Engineer: How does an antibody grip helices where small, nonpolar alanines lie among charged side chains? That is the problem at this site on a type VI secretion system domain-containing protein from Gammaproteobacteria.

The target: QRQADLAAEAAACCAEQGLGAALSLLDERIRRLKEPRERFCAELVLADLLAEEGMKALAAQHYQHLWQESERLGLMQWEPGMVSRLERLGASRRK

The starting Fv: VH: QVQLVQSGAEVKKPGSSVKVSCKASGGSIGQGATSWVRQAPGQGLEWMGSINLDLQHLNYAQKFQGRVTITADESTSTAYMELSSLRSEDTAVYYCARAYLKLIVHWGQGTLVTVSS VL: DIQMTQSPSSVSASVGDRVTITCRASQGVEDSLNWYQQKPGKAPKLLIYAASKLQSGVPSRFSGSGSGTDFTLTISSLQPEDFATYYCQQNYDLYTFGQGTKVEIK

A model of the two together, with the target as the first chain:
């Protein structure tokens, strides 16, 4: 739920004010989150926005980091589809 | 700002197919999320599907599964929607739209497709 | 698919009137509910996202409320440029639009 709200807010900001403003918004929100899974979901919003805006190498670095965090947090049991996507996206920038 | 420019109006016979293009200018659309939404005359908006190549997301509305194909070409910043086995009730304006993180915010001008004998 | 039902289908109103449009989802969509305005011959325009958040450049007379399955768009004092068709749209699970509400001049 809060991930979807954050994604919508970042998307509207990006459309209105550009990528830089949206990334600043996300960074500020991520820094205020205390629960590790909430931070993980917010960082995923940031990575997805980077990918959508064509920042492929930077997005891949974030996806790789999030893949490693998903193992540390034990998310495979709850979110196997998400973990699979992160593994693929973190490796996807090979041409 | 990103502008979405669609291909021109089409007149088609029943049973044929149509392919509508949507080109981004002033930005890159082939890397972003593109949705297709249609509107029959006097009717409401109907989402058909969306594509985001960078996130590897391709989704179709259940109603159009099997008849619609959505693709994108990053090199030309162009997205495409192809609808097959056309019927008279497929007469509509077809819009492309750019979405950020599932929020649709920018729309193309629309492409009228008329299906008649 | 999540079905979105708008009410009413149309409303006749005068400039200055308060107009309320409702939208009901067939299952919970949390706050993933957006509102669009469409004028004849034009593409839709985003007004409200995340149920209640006003898109930039949209006048403050527009407001949205609700969560879960029941949502409301309110125009506090109708202006001449507000005569249009309004659509709700969920983006919780893929996308579904309501059938639209036409706001007409009385």
């Amino acid at each position: 739920q809060r991930q979807a709200d954050l994604a919508a807010e970042a998307a509207a900001c990006c459309a209105e004010q550009g990528l830089g403003a949206a990334l600043s918004l996300l960074d500020e929100r991520i820094r205020r989150l205390k629960e590790p899974r909430e931070r993980f979901c917010a960082e995923l919003v940031l990575a997805d926005l980077l990918a959508e805006e064509g920042m492929k190498a930077l997005a891949a670095q974030h996806y790789q980091h999030l893949w490693q965090e998903s193992e540390r947090l034990g998310l495979m049991q709850w979110e196997p589809g998400m973990v699979s996507r992160l593994e693929r996206l973190g490796a996807s920038r090979r041409k | 700002q990103v502008q979405l420019v669609q291909s021109g109006a089409e007149v088609k016979k029943p049973g044929s197919s149509v392919k509508v293009s949507c080109k981004a200018s002033g930005g890159s659309i082939g890397q972003g999320a593109t949705s297709w939404v249609r509107q029959a005359p006097g009717q409401g908006l109907e989402w058909m599907g969306s594509i985001n190549l960078d996130l590897q997301h391709l989704n179709y509305a259940q109603k159009f599964q099997g008849r619609v194909t959505i693709t994108a070409d990053e090199s030309t910043s162009t997205a495409y929607m192809e609808l097959s086995s056309l019927r008279s009730e497929d007469t509509a304006v077809y819009y492309c739209a750019r979405a950020y993180l599932k929020l649709i915010v920018h729309w193309g001008q629309g492409t009228l497709v008329t299906v008649s004998s | 698919d999540i079905q979105m039902t708008q009410s009413p289908s149309s409303v006749s109103a005068s400039v200055g009137d308060r107009v309320t449009i409702t939208c009901r989802a067939s299952q919970g969509v949390e706050d993933s509910l957006n509102w669009y305005q469409q004028k004849p011959g034009k593409a839709p325009k985003l007004l409200i996202y995340a149920a209640s958040k006003l898109q930039s450049g949209v006048p403050s007379r527009f407001s949205g409320s609700g969560s879960g399955t029941d949502f409301t768009l309110t125009i506090s004092s109708l202006q001449p440029e507000d005569f249009a068709t309004y659509y709700c749209q969920q983006n919780y699970d893929l996308y579904t639009f309501g059938q639209g509400t036409k706001v007409e001049i009385k």

Analyst: All structures and outcomes here are computed predictions, unconfirmed by experiment. Numbering is sequential along each chain, with binder residues marked heavy or light.

Engineer: The first round is heavy H57E, in CDR-H2, where the histidine grazes target R85. What happens?

Analyst: Predicted binding is far weaker. The variant has no reliable pose, so contacts cannot explain why. The starting design remains the parent, our best so far.

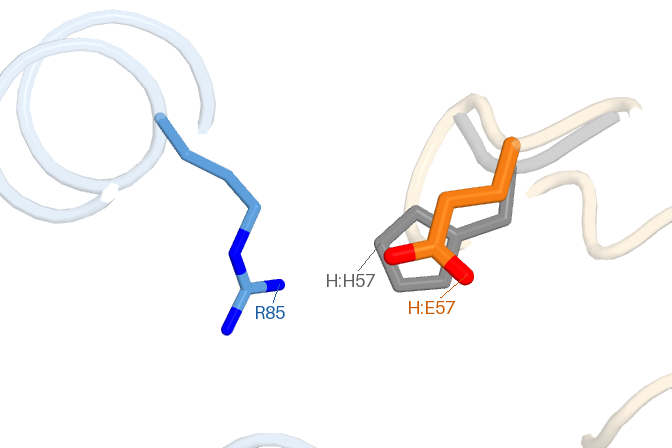
Heavy H57E overlaid on the parent's pose, with the old side chain gray, the new one orange and target R85 blue. These views use one predicted model apiece and draw its polar contacts as dashes; some don't hold up in repeat predictions, and the text doesn't count them.

Engineer: What about light D31T? This CDR-L1 aspartate sits near target D5.

Analyst: It is predicted to improve binding greatly, and joins the parent. Threonine hydrogen-bonds to target D5, probably turning repulsion between two acids into attraction.

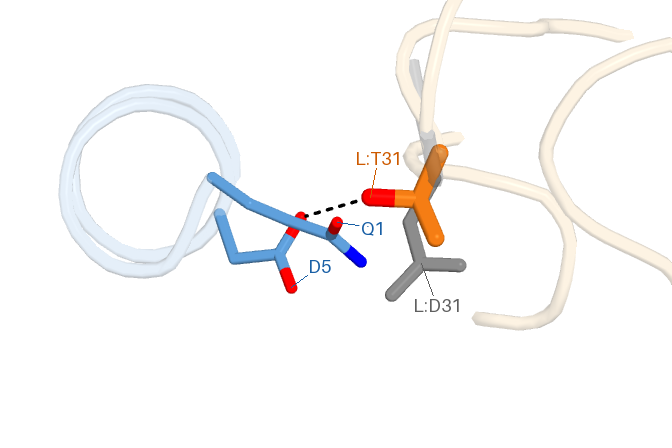
Light D31T with target Q1 and D5.

Engineer: On that parent, what does heavy H57E do? The histidine still grazes target R85.

Analyst: Here predicted binding is stronger, and the swap is kept. Glutamate forms a salt bridge with target R85, and the heavy L55 backbone gains a hydrogen bond to target R88. Perhaps this pairing pays only once the light chain's repulsion is relieved.

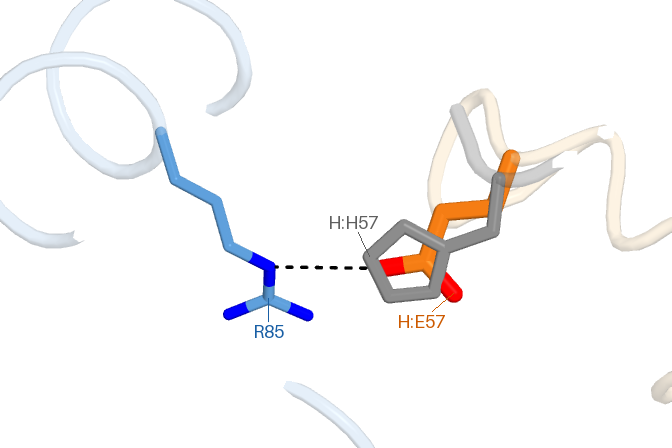
Heavy H57E with target R85.

Engineer: And heavy L55D? Besides that backbone bond, the leucine rests against target D48 and E52.

Analyst: It is predicted to impair binding, so leucine stays. Aspartate finds no stable partner, heavy Q56 loses its packing against target R88 and L89, and heavy E57 loses its bridge to target R85. An acid facing two acids probably displaces the loop.

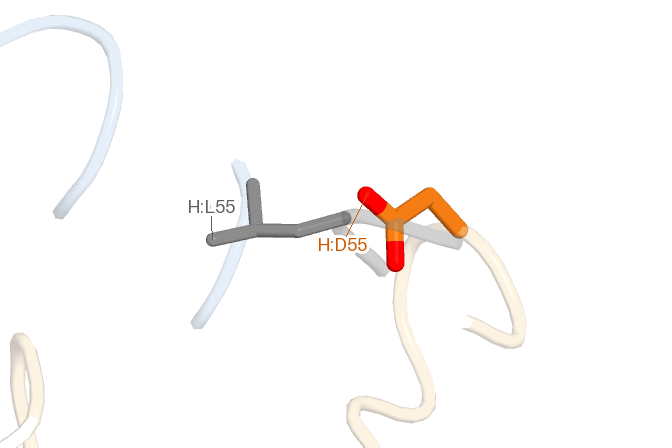
Heavy L55D, with the parent overlaid on the variant's pose.

Engineer: Heavy Q56 lies against target R88 and L89, its backbone bonding to the arginine. How does heavy Q56Y fare?

Analyst: Predicted binding is unchanged, and the parent stands. Tyrosine retains only target L89, while the heavy D54 backbone gains a hydrogen bond to target R93, possibly offsetting the loss.

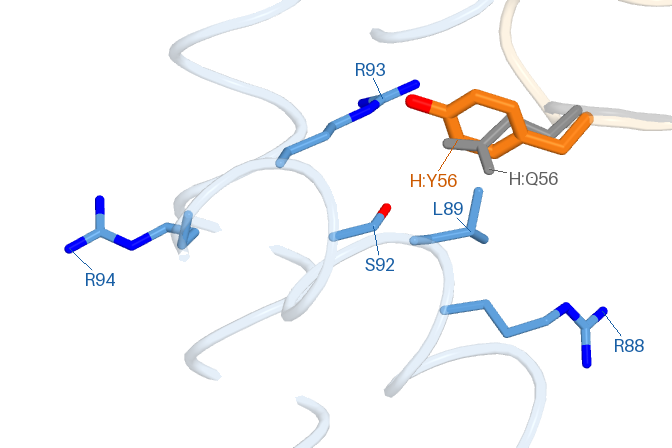
Heavy Q56Y with target R88, L89, S92, R93 and R94.

Engineer: What of heavy D54G, in the same loop? The aspartate touches target A51 and E52.

Analyst: The swap is predicted to be advantageous and is carried forward. Glycine only skims target A51, E52 and L89, but heavy Q31 and the heavy G32 backbone now engage target E53, and heavy N52 settles against target E52. Heavy Q56 loses its packing, and heavy E74 its salt bridge to target K56. Removing bulk and charge may let the loops sit closer to the glutamates.

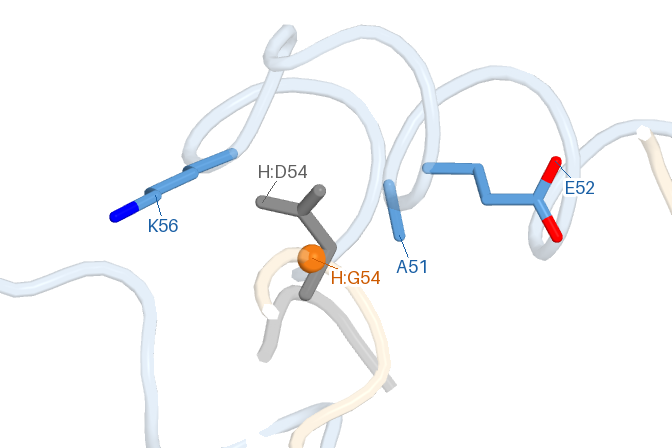
Heavy D54G with target A51, E52 and K56.

Engineer: Light Y49F changes a framework tyrosine lying across target A8, E9 and A12. What follows?

Analyst: It is predicted to be tolerated, without displacing the parent. Phenylalanine covers the same residues, suggesting the ring does the packing, though light S56 loses its hydrogen bond to target E16.

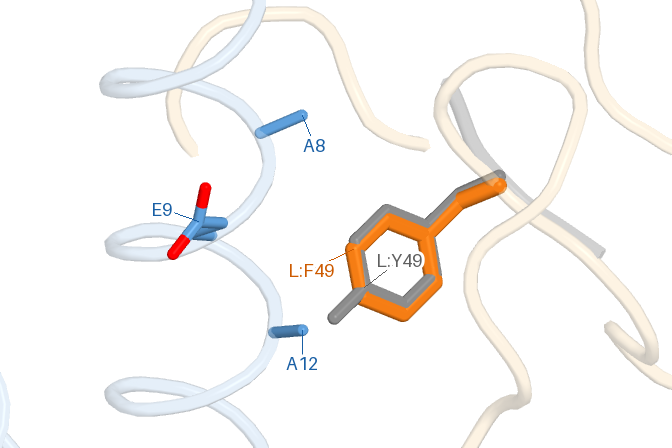
Light Y49F with target A8, E9 and A12.

Engineer: And light E30I, where the CDR-L1 glutamate leans on target Q1?

Analyst: Predicted binding is unchanged, so glutamate stays. Isoleucine makes the same contact, which apparently needs no charge.

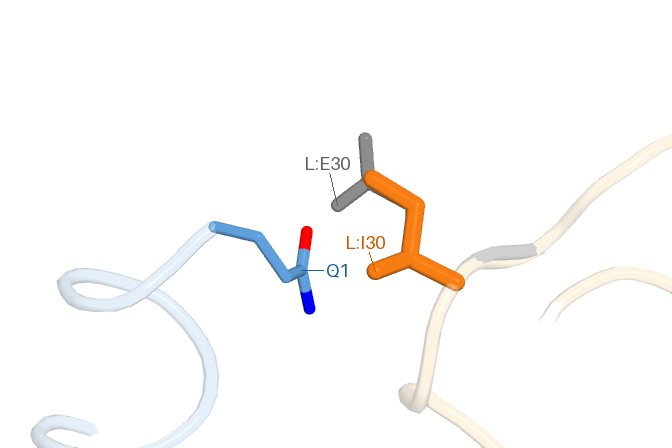
Light E30I with target Q1.

Engineer: How about light E30Q, at that same contact with target Q1?

Analyst: This too is predicted to be tolerated, and is not kept. The similarly shaped glutamine still meets target Q1. Heavy Q56 loses a hydrogen bond to target S92, seemingly at little cost.

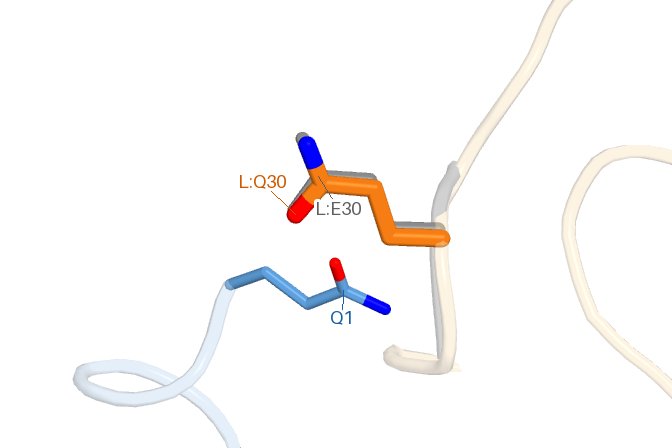
Light E30Q with target Q1.

Engineer: In CDR-H3, heavy L101 nestles against target A7, D48 and L49, its backbone bonding to target E52. What does heavy L101H do?

Analyst: Predicted binding is reduced, and leucine is retained. Histidine keeps the backbone bond but shifts to target V45 and D48. Light K53 gains contact with target D5, while heavy N52 and Y100 lose packing against target E52 and E53, respectively. A polar ring probably suits the alanine and leucine patch less well.

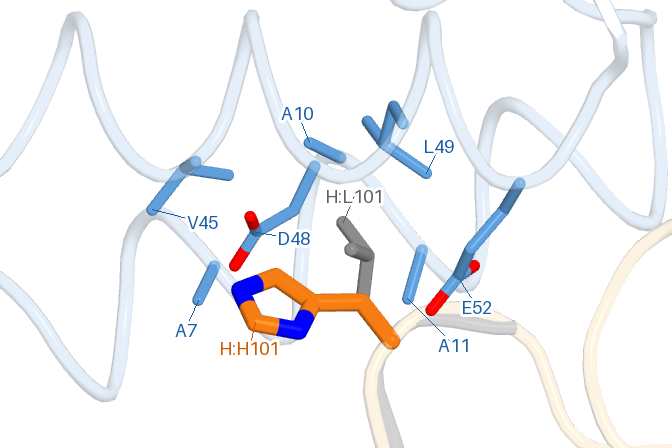
Heavy L101H with target A7, A10, A11, V45, D48, L49 and E52.

Engineer: And heavy Q31H, in CDR-H1, where glutamine touches target E53?

Analyst: Predicted binding holds level, so the parent stands. Histidine keeps the contact and adds a hydrogen bond to that residue's backbone, which may merely replace one to water.

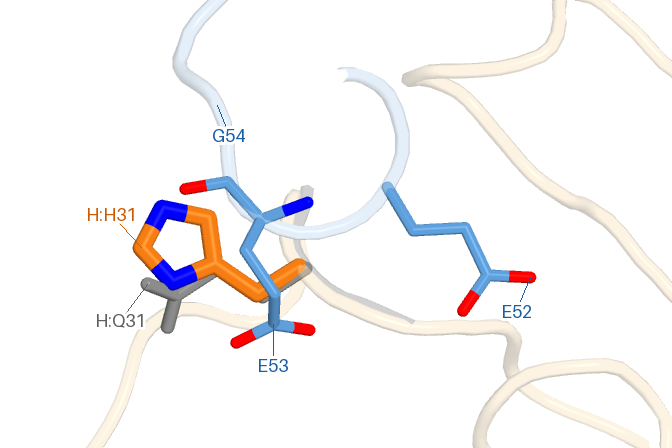
Heavy Q31H with target E52, E53 and G54.

Engineer: Light E30G removes the side chain resting on target Q1. What is the result?

Analyst: It is predicted to be tolerated, but is not adopted. Glycine hardly reaches target Q1, suggesting that this contact contributes little.

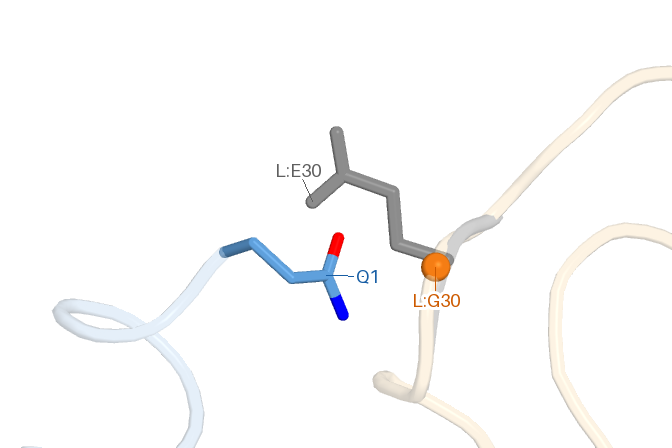
Light E30G with target Q1.

Engineer: Heavy Q56 now hydrogen-bonds to target S92 and, through its backbone, target R88. What about heavy Q56R?

Analyst: Predicted binding is unchanged, and glutamine stays. Arginine bonds to target S92 and the target R88 backbone, but also sits near that residue's positive charge, which may cancel any benefit.

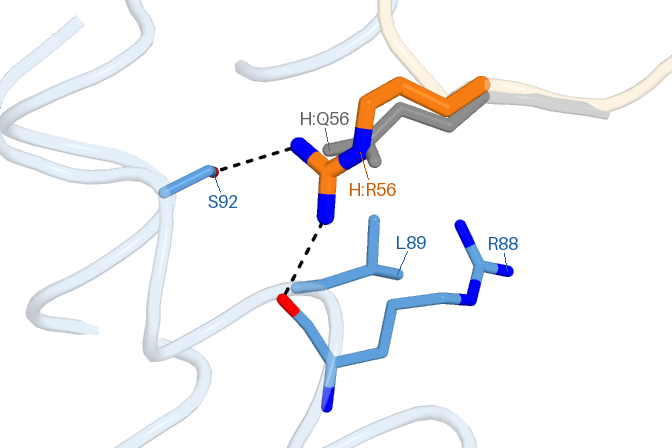
Heavy Q56R with target R88, L89 and S92.

Engineer: How does heavy G54L fare, where glycine skims target A51, E52 and L89?

Analyst: It is predicted to impair binding, so glycine remains. Leucine contacts target A51 and K56, and heavy Q31 gains a bond to the target E53 backbone. However, the hydrogen bonds from heavy G32 to target E53 and heavy Q56 to target S92 disappear, as does heavy N52's packing. Since glycine beats both aspartate and leucine, small size is the likely advantage.

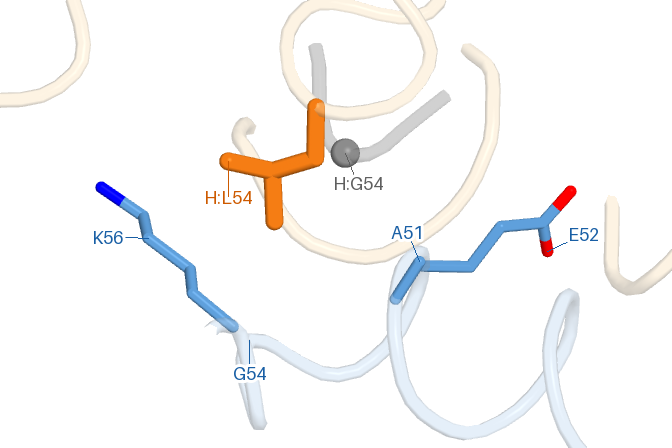
Heavy G54L with target A51, E52, G54 and K56.

Engineer: And heavy Q31K, replacing the glutamine against target E53?

Analyst: There is no real change in predicted binding, and the parent stands. Lysine touches target E53 without forming a salt bridge, perhaps explaining why its charge adds nothing.

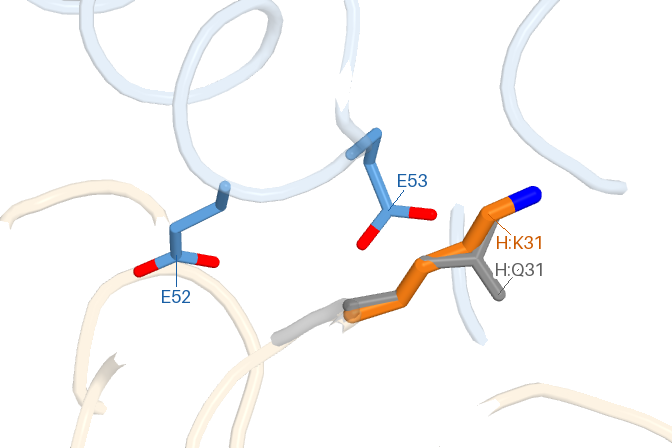
Heavy Q31K with target E52 and E53.

Engineer: What of heavy H106Y, where the CDR-H3 histidine just brushes target A15?

Analyst: The swap is predicted to be tolerated and is set aside. Tyrosine lies against target A15 and bonds to its backbone, but light S56 loses its bond to target E16, possibly an even trade.

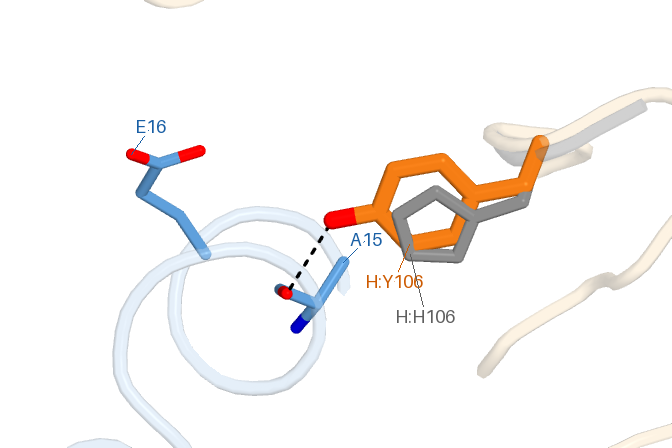
Heavy H106Y with target A15 and E16.

Engineer: Light T31 hydrogen-bonds to target D5. What happens with light T31S?

Analyst: Predicted binding is unchanged, and threonine stays. Serine makes the same bond, so the methyl group seems dispensable.

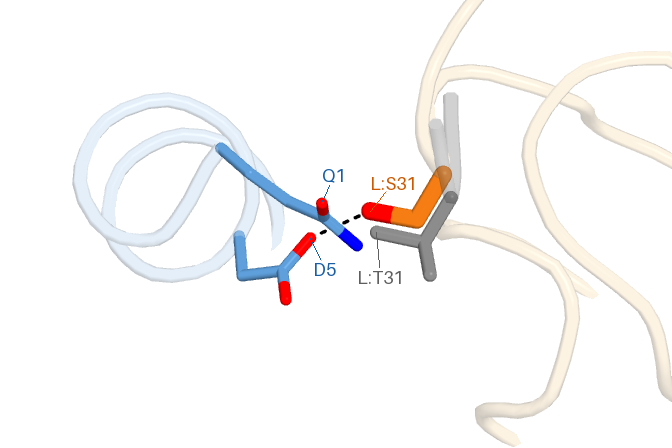
Light T31S with target Q1 and D5.

Engineer: And heavy Y100D? This CDR-H3 tyrosine spans target A11, C14, A15 and E53.

Analyst: It is predicted to be severely damaging, and is dropped. No dependable pose emerges, but losing the ring probably uncovers a nonpolar patch while placing an acid near target E53.

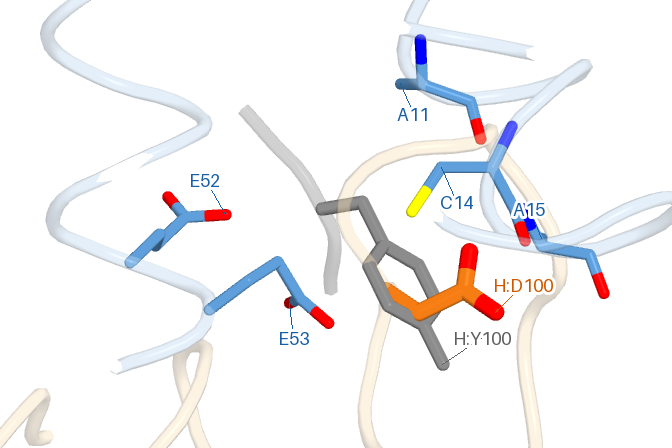
Heavy Y100D overlaid on the parent's pose, with target A11, C14, A15, E52 and E53.

Engineer: Which design ranks highest overall?

Analyst: The one combining light D31T with heavy D54G/H57E. Its predicted binding is far stronger than the start's, and its interface is modelled with confidence.

Its sequence: VH: QVQLVQSGAEVKKPGSSVKVSCKASGGSIGQGATSWVRQAPGQGLEWMGSINLGLQELNYAQKFQGRVTITADESTSTAYMELSSLRSEDTAVYYCARAYLKLIVHWGQGTLVTVSS VL: DIQMTQSPSSVSASVGDRVTITCRASQGVETSLNWYQQKPGKAPKLLIYAASKLQSGVPSRFSGSGSGTDFTLTISSLQPEDFATYYCQQNYDLYTFGQGTKVEIK

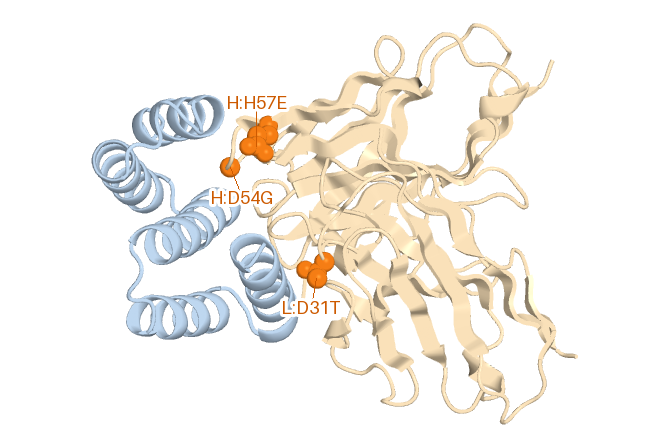
The final complex, with the target pale blue, the binder pale orange and side chains differing from the start as orange spheres.

Engineer: What does this target want from a binder?

Analyst: The predictions favor nonpolar cover for its alanine-rich face: an aromatic ring at heavy 100 and leucine at heavy 101, with either tyrosine or phenylalanine at light 49. Heavy L103 and V105 also lie on that face, though no swap tests them.

Around this core, they favor a small hydroxyl side chain at light 31 for target D5, glycine at heavy 54 and leucine at heavy 55. Glutamate at heavy 57 pairs with target R85 and R88 in the final model, but its predicted benefit appears only with light T31 already present. Light 30 and heavy 31, 56 and 106 accept the alternatives tried without clear gain.

They disfavor acids facing the target's acids, at light 31 and heavy 55 and 100, along with bulk at heavy 54 and a polar ring at heavy 101.